# Side-chain replacements in a nanobody designed against beta-lactamase

The target is a bacterial beta-lactamase.

Target sequence: MKKIILILTLLLITGLCANQDRNATLEGMKQESIQAYKNGQYTKVIEIESKAFKLGRKNSPNYIASMYRYKLLDHDKAIMWYKIGVEHNNSSSAYNLATLYQTYESFKLAEEYYLKSNKLGGKSAPYALGLLYKKKLKNYPKAIEWYKKAVDIGDANGAYALGILYRTEKRDYKEAEKWFIKALKMKHRNAPYNLARLYENDLKEYEKAIDVYKYFLVSHPNDKEVKETIKRLESL

Starting nanobody, numbered sequentially rather than by an antibody scheme: EVQLQASGGGLVQAGGSLRLSCAASRSISTLKGMGWYRQAPGKQRELVASIIVKNKKNYPDSVKGRFAISRDNAENTVYLQMNSLKPEDTAVYYCNTLDKKFRSFWGQGTQVTVSS

All structures and binding outcomes described here are computational predictions, and none has been measured.

## CDR1, CDR2 and target Y104 and E105

The first mutant combines G33D in CDR1 with K54R in CDR2, and its predicted effect is strongly positive. Binder G33 has no stable contact with the target, whereas D33 lies against target Y104 and hydrogen-bonds to it. Binder R54 retains the salt bridge that K54 makes with target E105, though not the packing. The added tyrosine contact is a plausible source of the gain, but neither replacement is tested alone. This mutant becomes the baseline, the design on which further replacements are made.

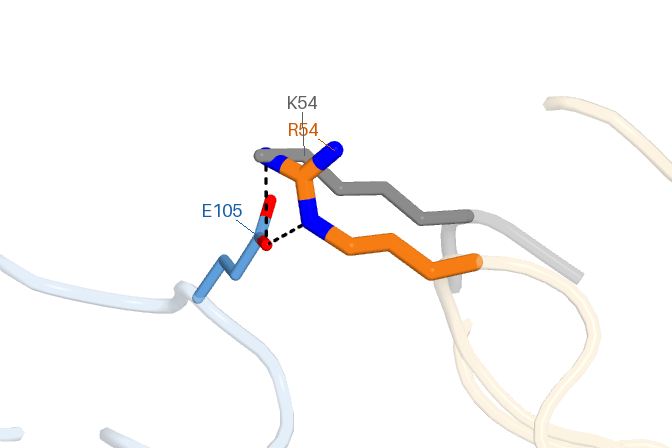
Binder K54R beside target E105, with the old side chain in gray, the new one in orange and the target residue in blue. Each close-up shows one of several predicted models, with close polar atoms joined by dashes; a bond that most other predictions lack is treated as absent in the text.

Pairing I52V in CDR2 with L98R in CDR3 has a strongly negative predicted effect. In the baseline, binder I52 rests on target Y104 and binder L98 on target D76, but the mutant cannot be placed reliably on the target. Valine may cover less of the tyrosine, or the broad guanidinium of arginine may fit poorly. Neither replacement is kept.

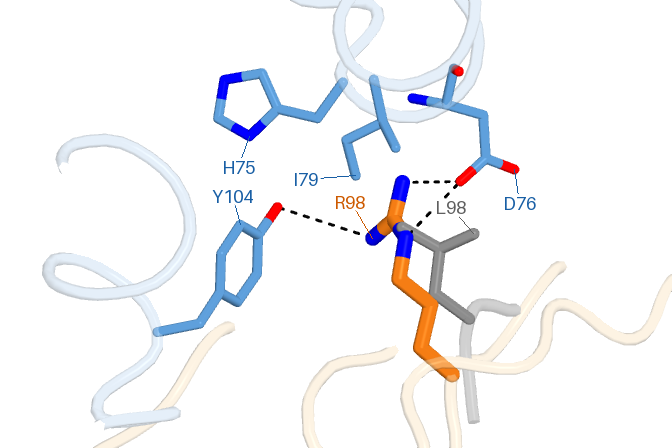
Binder L98R with target H75, D76, I79 and Y104.

For V53R with R54K, both in CDR2, the predicted effect is also strongly negative. Baseline V53 lies against target Y104 and E105, next to the salt bridge from binder R54 to E105. The mutant has no dependable binding geometry, perhaps because a long, charged arginine is a poor substitute for compact, nonpolar valine. The baseline stands.

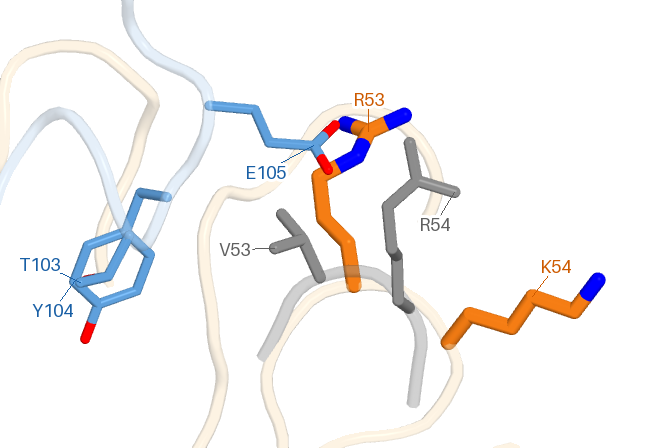
Binder V53R and R54K, overlaid on the baseline pose, with target T103, Y104 and E105.

## Contacts with target D76 and S106

The next mutant carries Y59V in CDR2 and S104N in CDR3, with a large negative predicted effect. Binder Y59 only grazes target L73, while binder S104 hydrogen-bonds to D76 on a target helix. Asparagine can also donate a hydrogen bond, but its reach differs from that of serine. Without a reliable model of the complex the cause stays open, and both replacements are dropped.

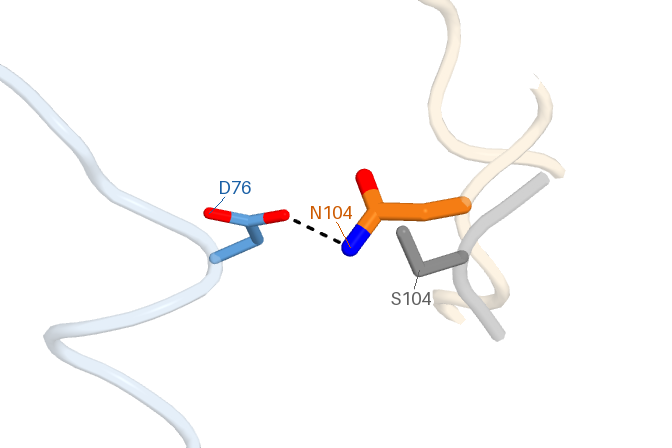
Binder S104N beside target D76.

When I52L is combined with S104E, the predicted effect is strongly negative. The mutant's placement is uncertain, so the fate of the baseline contacts, binder I52 with target Y104 and binder S104 with target D76, is unknown. Glutamate would put a negative charge near D76 in place of a hydrogen-bond donor, although the different branching of leucine could matter too. The baseline is retained.

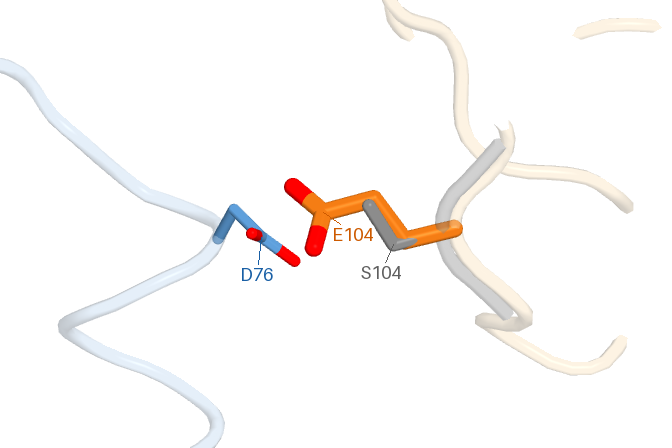
Binder S104E, overlaid on the baseline pose, with target D76.

K32M, a single replacement in CDR1, has a strongly negative predicted effect. Binder K32 lies along target Y104 and hydrogen-bonds to target S106. Methionine offers a similar nonpolar stem but no amino group, and the mutant yields no trustworthy pose. The polar contact therefore appears to matter in this baseline, where the adjacent binder residue is D33. The replacement is not adopted.

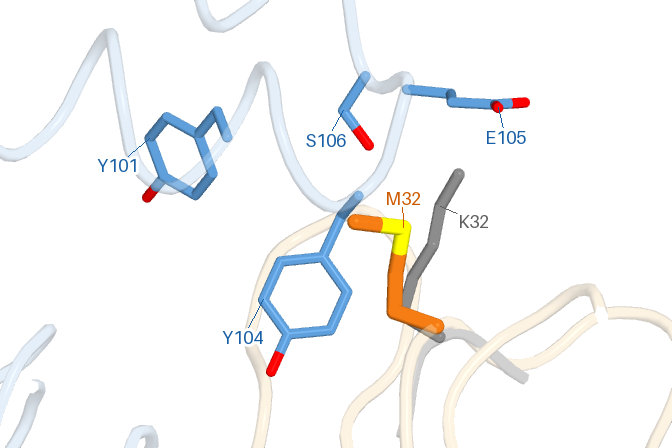
Binder K32M, overlaid on the baseline pose, with target Y101, Y104, E105 and S106.

## The target surface from L73 to D76

With N58L in CDR2, the predicted effect is positive. Binder N58 makes only glancing contact with target L73, and L58 lightly brushes both L73 and H75. A nonpolar side chain may suit the neighborhood of the target leucine better than an amide does, though such faint contacts hardly explain the gain. N58L joins G33D and K54R in the baseline.

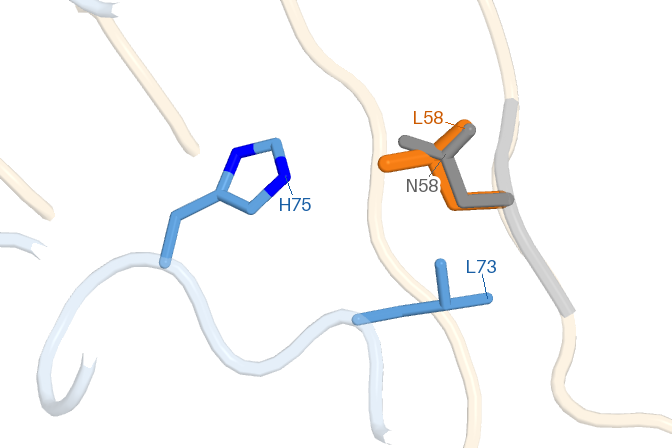
Binder N58L with target L73 and H75.

The CDR3 replacement L98Y gives a large negative predicted effect. Binder L98 sits against target D76, and with tyrosine in its place no well-defined complex emerges. The rigid aromatic ring may be too bulky for the space beside this target helix. Leucine stays.

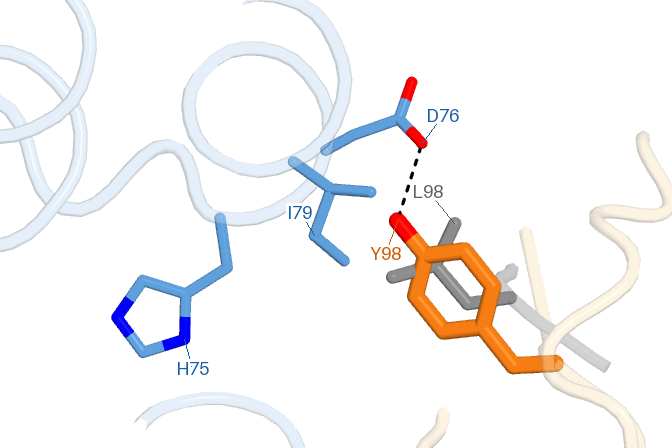
Binder L98Y with target H75, D76 and I79.

R54Y and L58F together bring aromatic rings into CDR2, and the predicted effect is strongly negative. Tyrosine cannot reproduce the salt bridge from binder R54 to target E105, and phenylalanine adds bulk where binder L58 skims target L73 and H75. Either could explain why the mutant has no convincing pose, and neither is carried forward.

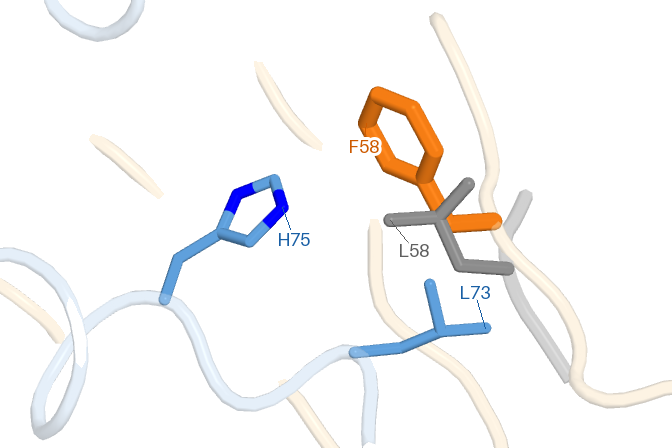
Binder L58F with target L73 and H75.

For L98K, the predicted effect is essentially neutral. Binder K98 rests against target D76 as leucine does, presumably through its flexible hydrocarbon stem. No salt bridge appears despite the opposite charges, a reminder that placing a base near an acid does not ensure that they pair. The baseline keeps L98.

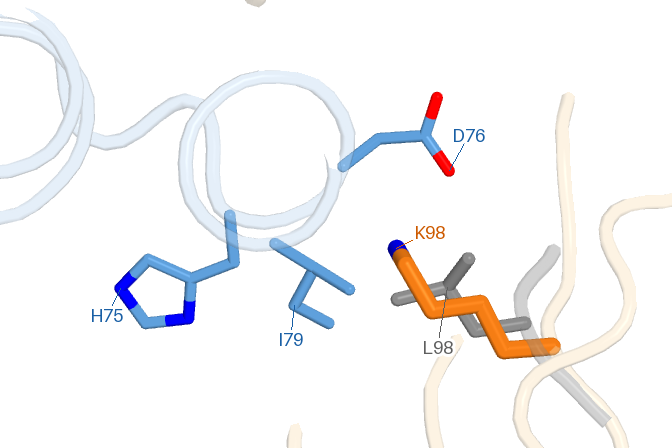
Binder L98K with target H75, D76 and I79.

## The CDRs and the target helices around I79 and Y104

Combining L58W in CDR2 with F102Y in CDR3 produces a strongly negative predicted effect. Baseline L58 is peripheral, near target L73 and H75, whereas binder F102 nestles among target I79, Y101, Y104, S106 and L109. An added hydroxyl may be unwelcome in that largely nonpolar site, or tryptophan may be too large at position 58. The mutant's pose is too uncertain to distinguish these possibilities, and it is set aside.

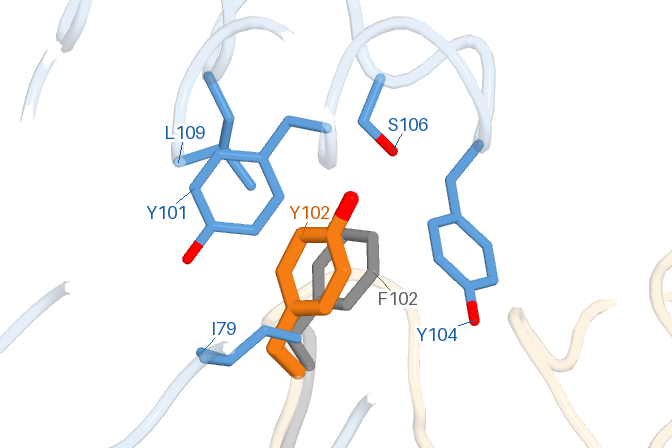
Binder F102Y, overlaid on the baseline pose, with target I79, Y101, Y104, S106 and L109.

The predicted effect of R54K with L98N is likewise strongly negative. In the baseline these binder positions pair with target E105 and pack against target D76, respectively, while the mutant has no reliable placement. Lysine does reach E105 in the starting design, which casts some suspicion on the polar asparagine, but the contributions cannot be separated. Both replacements are discarded.

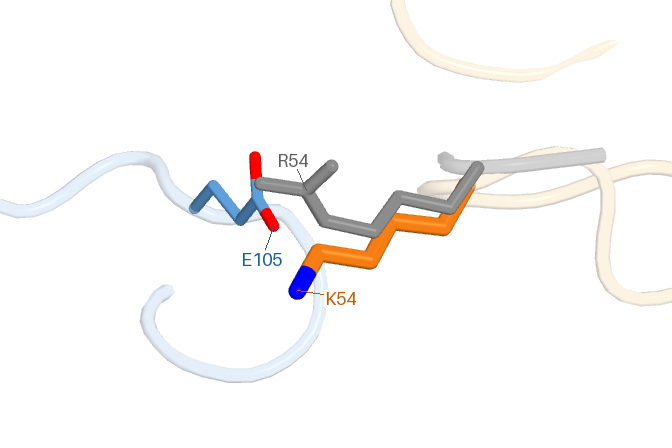
Binder R54K, overlaid on the baseline pose, with target E105.

F102V on its own has a large negative predicted effect. Binder V102 still meets target Y101, Y104 and L109, but no longer reaches I79 or S106. Hydrogen bonds from binder K32 to target S106 and from binder framework residue Y37 to target D74 also disappear, and new packing of binder L98 against target Y104 does not compensate. The phenyl ring seems both to fill its site and to position the rest of the nanobody, and F102 is retained.

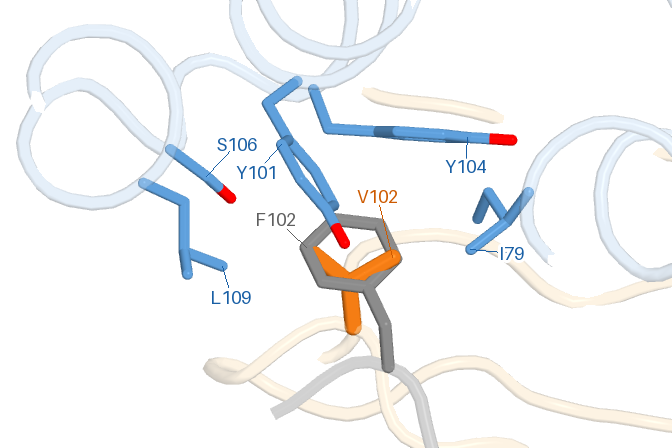
Binder F102V with target I79, Y101, Y104, S106 and L109.

With L98V and S104I, both in CDR3, the predicted effect is strongly negative. Both baseline residues engage target D76, L98 by packing and S104 by a hydrogen bond. Valine has a shorter reach and isoleucine has no hydroxyl, so the carboxylate may be left in less favorable surroundings, although the modelled complex is too uncertain to show this. The baseline is unchanged.

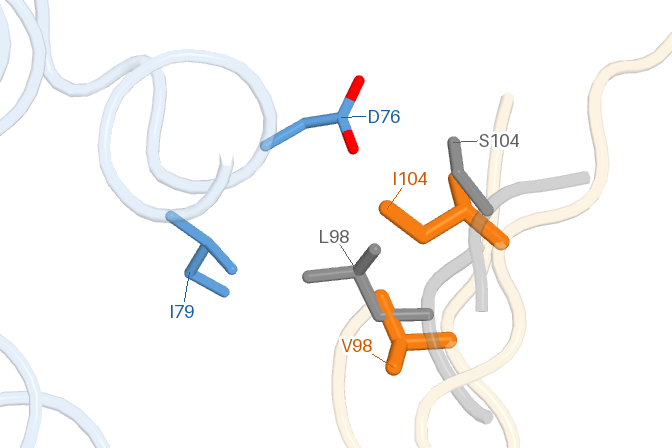
Binder S104I and L98V, overlaid on the baseline pose, with target D76 and I79.

In CDR1, K32M together with D33K has a positive predicted effect. Binder M32 still lies against target Y104 but gives up the hydrogen bonds that K32 makes to the Y104 backbone and to target S106. Binder position 33 exchanges its contacts with Y104 for a salt bridge to target D76, which also gains hydrogen bonds from binder Y37 and N96. Because K32M alone is strongly negative in an earlier baseline, the gain probably depends on K33 and this polar network. Whether methionine helps or is merely tolerated is unknown. Both replacements are kept.

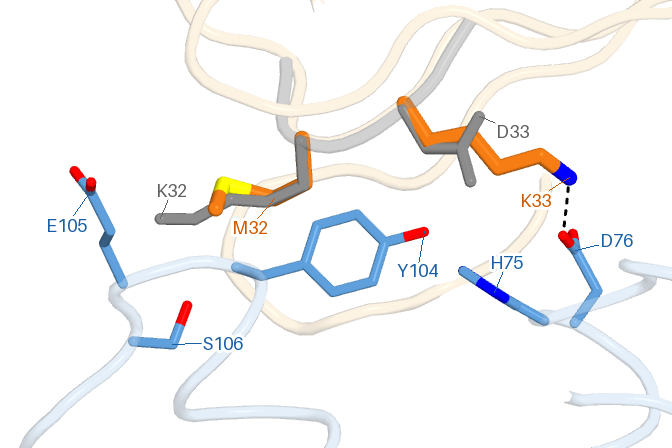
Binder K32M and D33K with target H75, D76, Y104, E105 and S106.

## The interface as a whole

The best design carries K32M, G33K, K54R and N58L relative to the starting nanobody. Their combined predicted effect is strongly positive, and the interface is modelled with confidence.

Final sequence: EVQLQASGGGLVQAGGSLRLSCAASRSISTLMKMGWYRQAPGKQRELVASIIVRNKKLYPDSVKGRFAISRDNAENTVYLQMNSLKPEDTAVYYCNTLDKKFRSFWGQGTQVTVSS

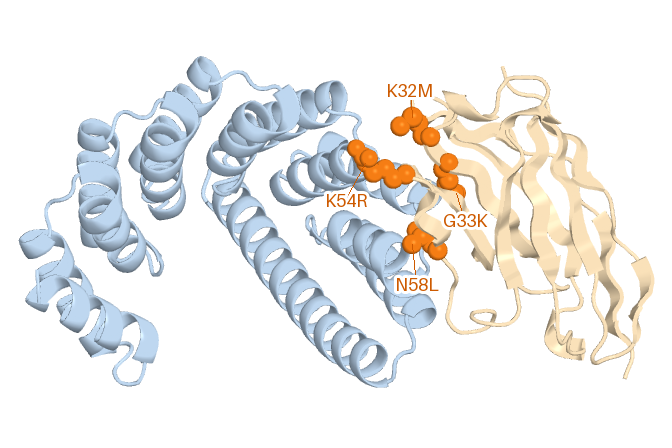
The final complex, with the target in pale blue, the binder in pale orange and the side chains that differ from the start as orange spheres.

The predictions favor a binder that sets a phenylalanine, F102, among target I79, Y101, Y104, S106 and L109, and further covers Y104 with aliphatic side chains from binder positions 32, 52 and 53. They also favor complementary partners for the target's acids. Target D76 takes a salt bridge from binder K33 and hydrogen bonds from binder Y37, N96 and S104, target D74 bonds with Y37, and target E105 pairs with binder R54. Leucine or lysine serves at binder position 98. Near target L73, binder framework residue L47 provides packing, and leucine is preferred to asparagine at binder position 58.

Among single replacements in the binder, the predictions disfavor shrinking F102 to valine, placing tyrosine at 98, and exchanging K32 for methionine while position 33 is aspartate. They also caution against altering I52, V53 or S104, removing the charge at 54, or adding an aromatic ring at 58, although that evidence comes only from paired replacements.